Mutating a helical minibinder against a response regulator receiver domain

The starting design is a 63-residue minibinder that rests two helices against a response regulator receiver domain-containing protein from Hydrobacter penzbergensis. All structures and binding effects here come from computation, and none has been measured in a lab.

Target sequence: MTVNILIADDDEVMLQIIRSVLSRGKGFQLFIARNGKEAIQIKEKNKIDLVITDLMMPYANGFEVISAFRRDPETAGVPVVIVSSIGNEEAVIEGFKLGADDFIQKPIQVGEFMSRINRLLAKSSTNLP

Starting binder sequence: PSEEDKKLDELAQMQQRRKEKAEKELKEKFPDMDPEAFERLKAAAIMMVEQIFLKIFKALFIQ

Computed backbone of the complex, before any changes:
């Protein structure tokens, strides 16, 4: 059983860290987007089980990603976690208003990151096969 | 947590601290800069920090 995780972040170091951590286990397939436009294209071509998105990305931002998932009935229930680098509290609040499920502040800590991801996946297990 | 996890945590923390320091230094040097110009300057400085830390990541974890 493969869990498809979409990671949208323009910070290449953060992407490499998340990829390294998530790739250690079996059962995760990772889809990497460096902006919201790429993330939405991946959403349209693949079944995504969890989204990790930064809010402040060039071109198309994380708000567009959250909105795209929530507007589509097929993806409206997919867990979305925000990853934010700084005290952009208004942006995080707006992300929750659009339907995000959790927030992880940068810099990530691997243990906390994994715990929160696993919790979200466990909560949505009734929506997974 | 594994030793690799501790190194990854430290790298993420160091990058974030350096980005924050760079922004702070820019605000101190240019306290009256036009906000849009300042955001462009900050974005460029942040990109430079990210490039440095990407090289560090590759040196530590990709060989």
């Amino acid at each position: 059983m493969t869990v498809n995780i979409l990671i949208a972040d323009d910070d290449e170091v953060m992407l490499q860290i998340i990829r390294s951590v998530l790739s250690r286990g079996k059962g995760f397939q990772l889809f990497i987007a460096r902006n919201g436009k790429e993330a939405i294209q991946i959403k349209e071509k693949n079944k995504i089980d969890l989204v990790i998105t930064d809010l402040m990305m060039p071109y198309a931002n994380g708000f567009e990603v959250i909105s795209a998932f929530r507007r589509d009935p097929e993806t409206a229930g997919v867990p979305v976690v925000i990853v934010s680098s700084i005290g952009n509290e208004e942006a995080v609040i707006e992300g929750f208003k659009l339907g995000a499920d959790d927030f992880i502040q940068k810099p990530i800590q691997v243990g906390e990151f994994m715990s929160r991801i696993n919790r979200l996946l466990a909560k949505s297990s009734t929506n997974l096969p | 947590p594994s030793e690799e996890d501790k190194k990854l945590d430290e790298l993420a923390q160091m990058q974030q601290r350096r980005k924050e320091k760079a922004e702070k230094e820019l605000k101190e040097k240019f306290p009256d800069m036009d906000p849009e110009a300042f955001e462009r300057l900050k974005a460029a400085a942040i990109m430079m920090v990210e490039q440095i830390f990407l090289k560090i990541f590759k040196a530590l974890f990709i060989q």

On the binder's first helix, Glu4 and Asp5 form salt bridges with target Arg24, and Leu8 sits against target Ile17 and Val110. Binder Asp9 hydrogen-bonds to the backbone of that valine, while Gln13 and Gln16 lean on target Pro107. Binder Gln15 and Lys19 both engage target Asp11. The second helix sets Glu50, Leu54 and Phe57 along the target stretch from Asp11 to Ile17. Mutations are always in the binder, and each design is built on and compared with the best so far, which I call the reference.

With Q15N applied, predicted binding is greatly reduced. Binder Gln15 hydrogen-bonds to target Asp11 and touches Val13, whereas the mutant has no reliable pose. Asparagine keeps the amide but is one carbon shorter, so it may not reach.

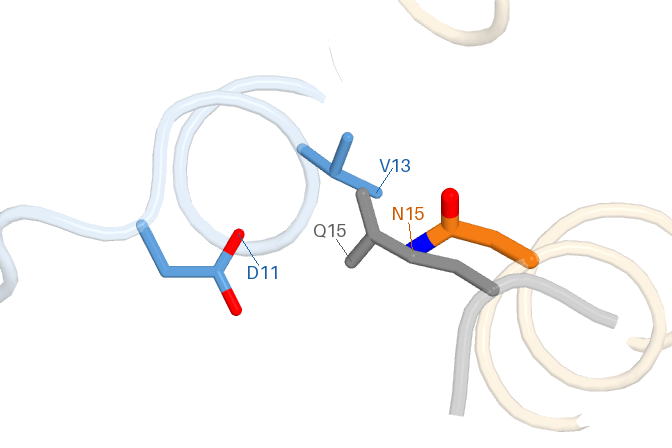
Q15N near target Asp11 and Val13, with the old side chain gray, the new one orange and target residues blue. These views use one predicted model apiece and draw its polar contacts as dashes; only those that persist from model to model count as bonds in the text.

The combination of L8W, D9Y and A12L seems very unfavorable to predicted binding. No dependable pose emerges. All three add bulk where the first helix meets the target around Ile17 and Val110, so crowding is plausible, though I cannot blame any one mutation.

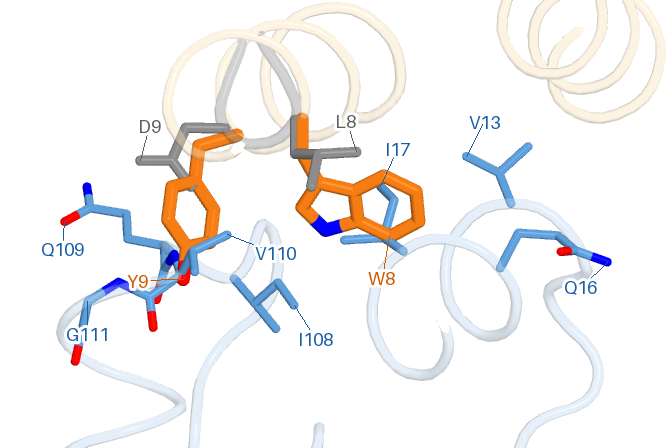
L8W and D9Y overlaid on the reference pose, near target Ile17, Gln109 and Val110.

For E4K, the computed call is far worse. The placement becomes uncertain. Binder Glu4 pairs with target Arg24, and lysine would replace that attraction with a positive charge facing another.

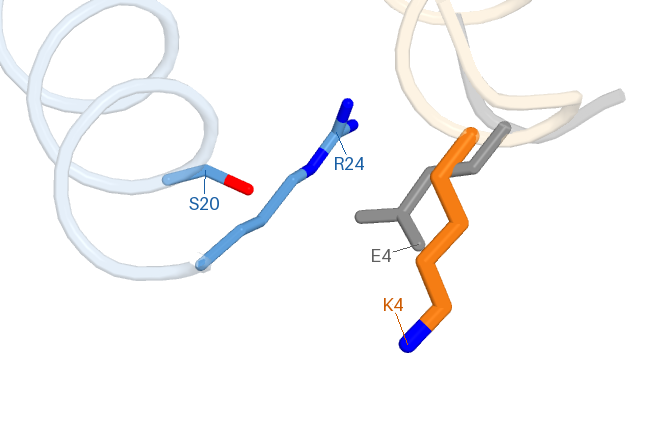
E4K overlaid on the reference pose, beside target Ser20 and Arg24.

With E4M in place, binding is expected to fall sharply. This design also lacks a trustworthy pose. Methionine is neutral, so repulsion cannot explain both results at binder position 4. Losing the acid that faces target Arg24 is the likelier common cause.

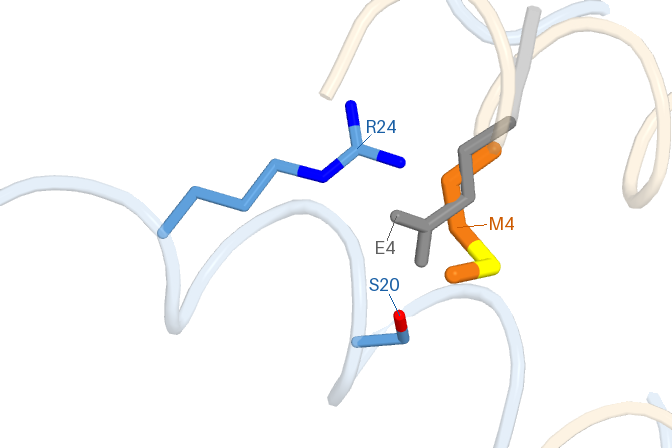
E4M overlaid on the reference pose, beside target Ser20 and Arg24.

F53V appears unfavorable to modelled binding. Binder Phe53 only grazes target Val13, yet the valine version cannot be placed with confidence. So faint a contact does not explain the loss.

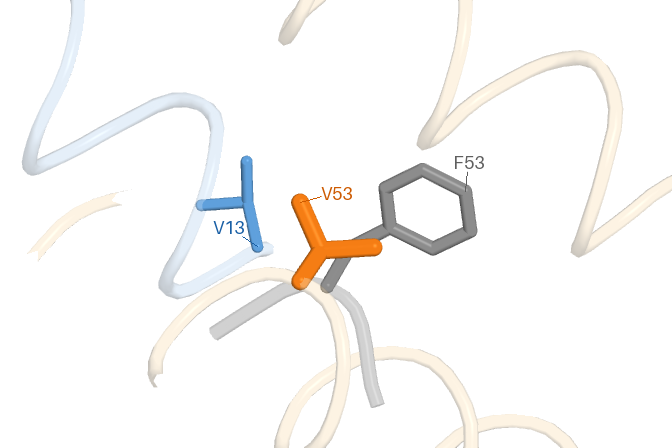
F53V beside target Val13.

For L8T, E50Y and F57Y together, the prediction is far worse. There is no reliable pose to inspect. Threonine offers less nonpolar surface than binder Leu8 to target Ile17 and Val110, and tyrosine adds a hydroxyl where binder Phe57 meets target Gln16 and Ile17. Any benefit from removing binder Glu50, an acid next to target Asp11, is hidden in the total.

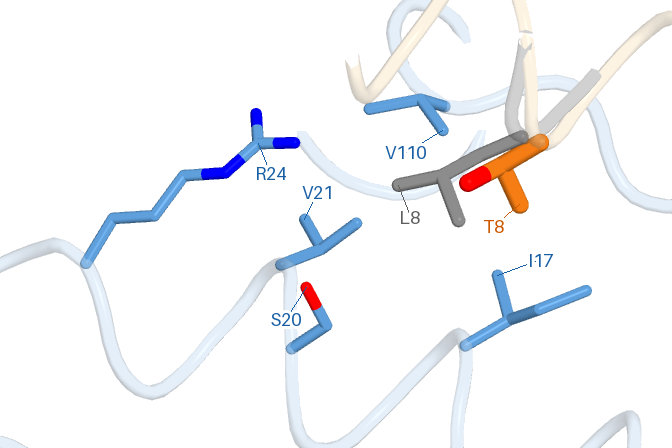
L8T overlaid on the reference pose, near target Ile17, Val21 and Val110.

With A12V applied, predicted binding drops steeply. Binder Ala12 lightly brushes target Met14, Ile17, Pro107 and Ile108, and the mutant has no convincing pose. I suspect those surrounding residues leave too little room for two more methyl groups.

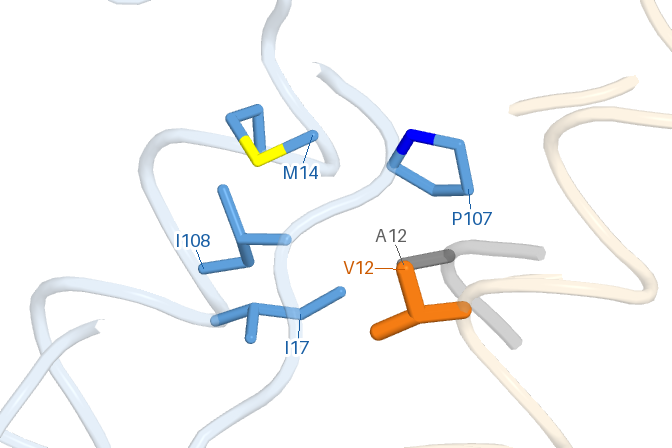
A12V among target Met14, Ile17, Pro107 and Ile108.

Combining E4T, A12Y and Q16T seems strongly unfavorable in the model. The pose is again uncertain. This design removes the acid facing target Arg24, enlarges binder position 12 and shortens the side chain resting on target Pro107. Any of these could contribute.

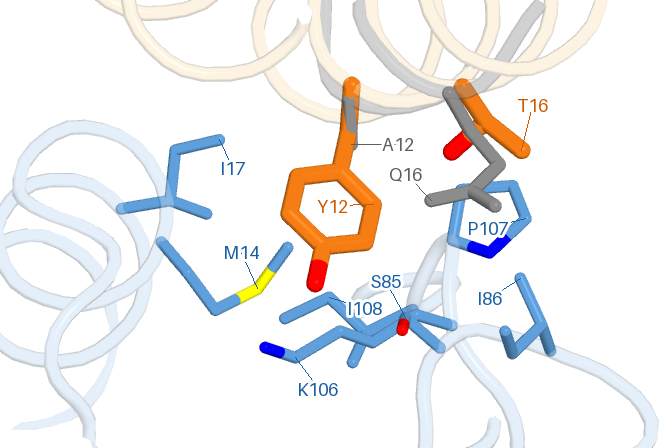
Q16T and A12Y overlaid on the reference pose, near target Met14, Ile17, Lys106 and Pro107.

For Q15H, the computed call is far better. Binder His15 keeps the hydrogen bond to target Asp11 and the contact with Val13, and now also packs against Asp11. Elsewhere, binder Leu11, Phe53 and Phe57 gain packing with target Ile17, Val13 and Ser20, respectively. The ring probably combines the reach that asparagine lacks with a broader surface, helping both helices settle. This becomes the reference.

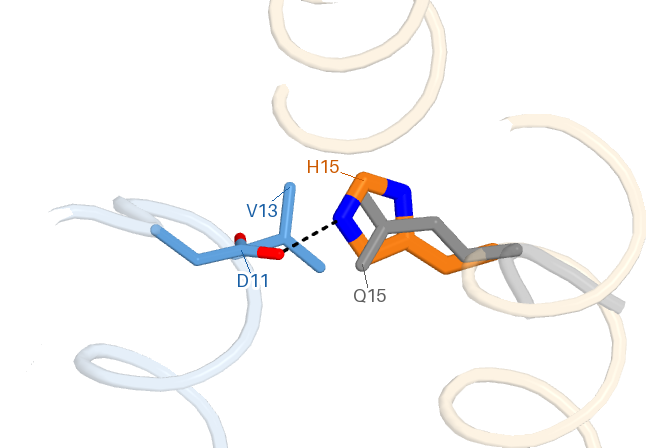
Q15H beside target Asp11 and Val13.

With L8F added, binding is predicted to be much weaker. Binder Leu8 fits against target Ile17 and Val110, but the phenylalanine version finds no reliable pose. Since both are hydrophobic, size and shape probably matter here, which would also fit the designs containing tryptophan or threonine.

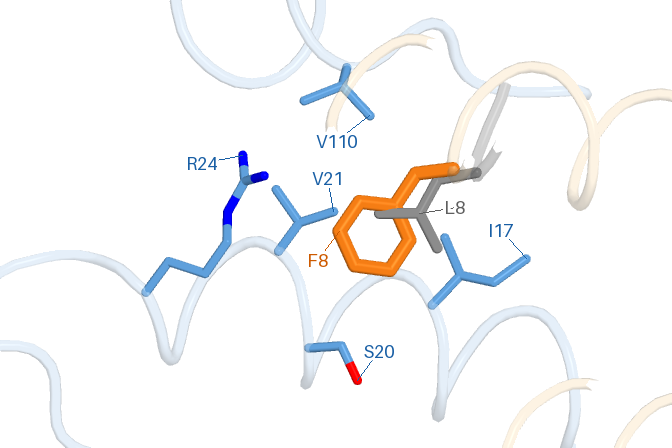
L8F near target Ile17, Val21 and Val110.

D9N seems inconsequential for predicted binding. Like the aspartate, binder Asn9 packs against target Gln109 and hydrogen-bonds to the Val110 backbone, and it adds some packing with Val110. The charge looks dispensable, presumably because the amide oxygen can accept the same bond. The reference keeps Asp9.

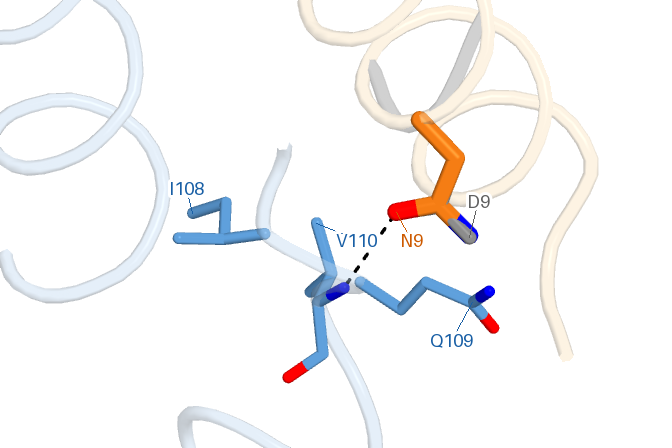
D9N beside target Ile108, Gln109 and Val110.

For D9N, K19Q and K21Q together, the modelled call is worse. Binder Asn9 adds a hydrogen bond to target Gln109, and binder Gln16 and Glu50 gain bonds to the backbone of target Lys106 and Glu12. However, binder Gln19 hardly reaches target Asp11, where lysine makes a salt bridge. D9N alone is neutral and binder position 21 has no steady contact either way, so the lost bridge is my main suspect.

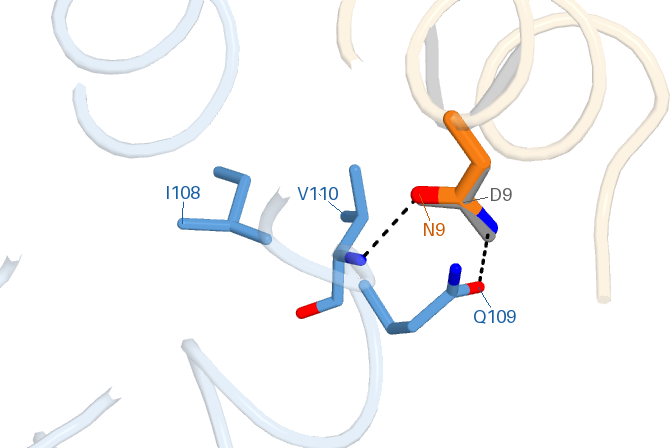
D9N, one of this design's mutations, near target Gln109 and Val110.

With K19Q, E50R and K58Y applied, predicted binding is enhanced. Binder position 19 again gives up its salt bridge, but Arg50 replaces an acid beside target Asp11 and bridges to both Asp10 and Asp11. Binder Tyr58 just skims target Gln16, where lysine makes no lasting contact. The charge reversal is the most plausible source of the gain, although it is not tested alone. All three mutations join His15 in the new reference.

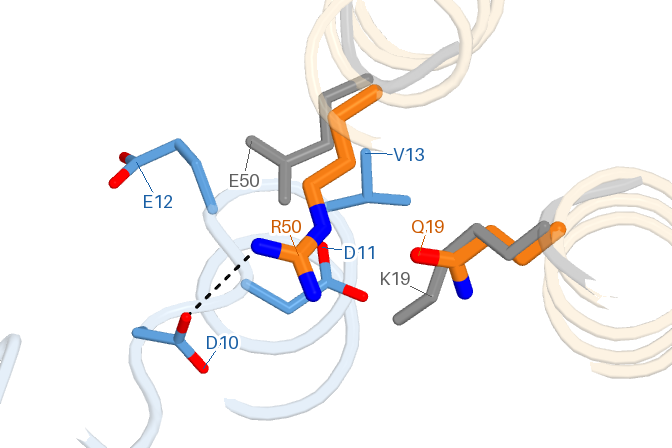
E50R and K19Q near target Asp10, Asp11, Glu12 and Val13.

Adding D9N, Q51A and F53N appears to matter little for computed binding. Binder Asn9 keeps the backbone bond to target Val110, position 51 stays out of steady contact, and Asn53 still touches target Val13. Binder His15 picks up packing with target Met14. In this setting, at least, position 53 does not seem to need an aromatic ring. The reference stays as it is.

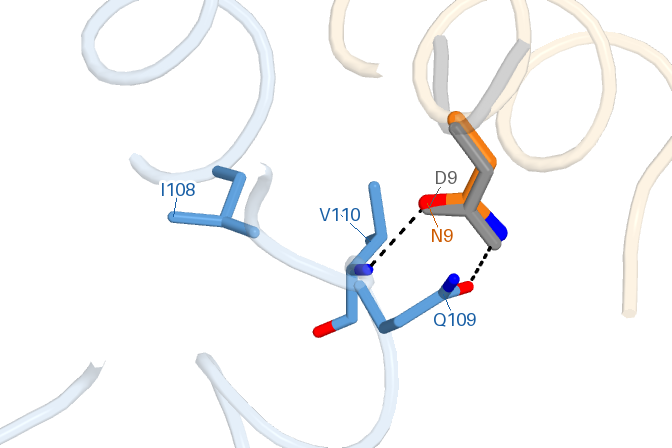
D9N, one of this design's mutations, beside target Ile108, Gln109 and Val110.

For D5S, L11I and R50T together, the predicted call is far worse. No credible pose remains. Losing binder Asp5 and Arg50 removes the charged partners they give target Arg24, Asp10 and Asp11, while isoleucine reshapes the contact with target Ile17. Their separate costs are unknown.

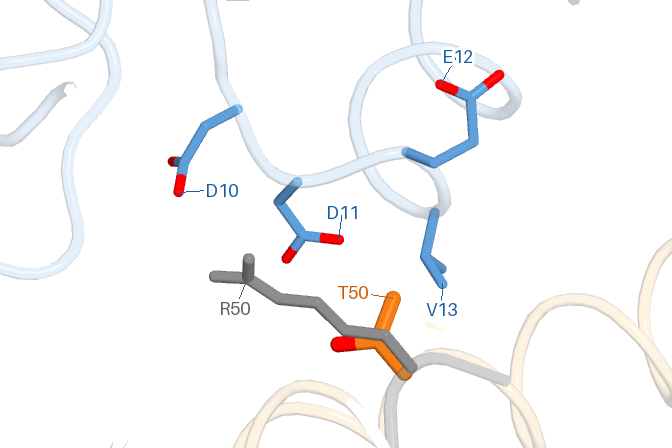
R50T overlaid on the reference pose, near target Asp10, Asp11 and Glu12.

With E28K applied, binding is expected to stay about the same. Neither side chain at binder position 28 holds a contact with the target, which probably explains why reversing its charge matters so little. It is not carried forward.

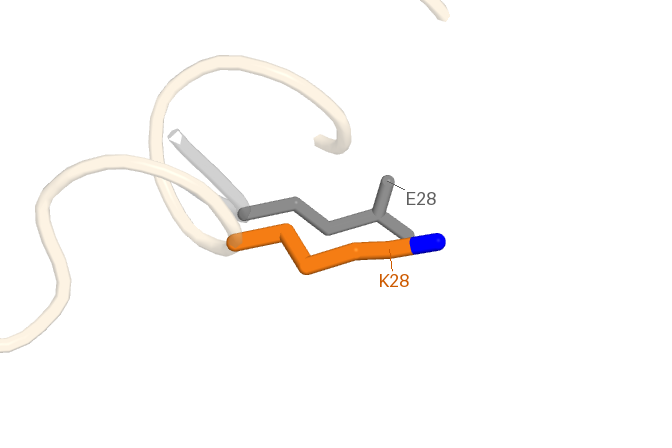
E28K, with no target residue close enough to be drawn.

A12Y seems highly unfavorable to predicted binding. Where binder Ala12 makes only light contact, tyrosine packs against target Met14, Ile17, Pro107 and Ile108. Binder Glu4 also regains its bridge to target Arg24, and Arg50 packs on target Asp10. But binder Leu11, Gln16 and Leu54 lose their packing with target Ile17, Lys106 and Val13, respectively. My reading is that the ring wedges the helices out of position, so its extra contacts come at the expense of the overall fit.

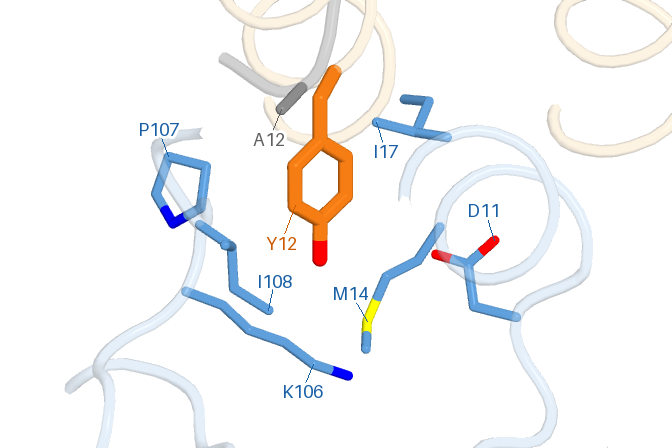
A12Y among target Met14, Ile17, Pro107 and Ile108.

The best design overall carries Q15H, K19Q, E50R and K58Y. It is predicted to bind far better than the starting design, and its interface is modelled with confidence.

Final binder sequence: PSEEDKKLDELAQMHQRRQEKAEKELKEKFPDMDPEAFERLKAAAIMMVRQIFLKIFYALFIQ

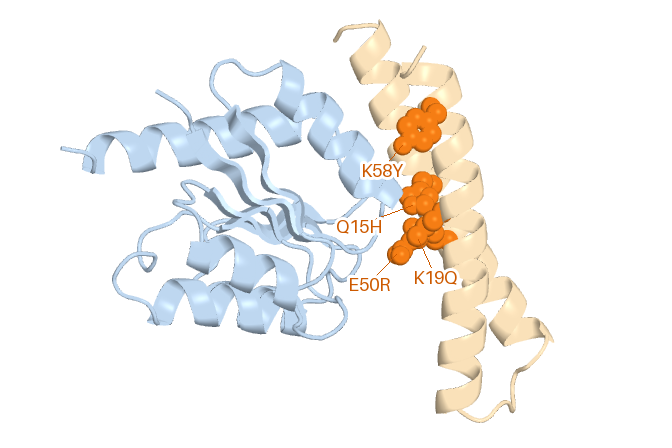
The final complex, with the target pale blue, the binder pale orange and side chains that differ from the start as orange spheres.

The predictions favor a binder that matches the charge at each end of this site. Target Asp10 and Asp11 suit arginine at binder position 50, with histidine at 15 to both hydrogen-bond and pack. Target Arg24 suits acids, and Asp5 holds that bridge in the final design. I would keep Glu4 too, since replacing it is costly in the starting design, even though its bridge is absent from the final model.

In between, the predictions favor leucine at binder position 8 and a small alanine at 12, with Leu11, Leu54 and Phe57 covering target Val13 and Ile17. Binder Gln13 and Gln16 rest on target Pro107, and position 9 can use aspartate or asparagine to bond with the target Val110 backbone. The changes to avoid are extra bulk at binder positions 8 and 12, asparagine at 15, valine at 53 and, probably, leaving target Asp11 without a positive partner.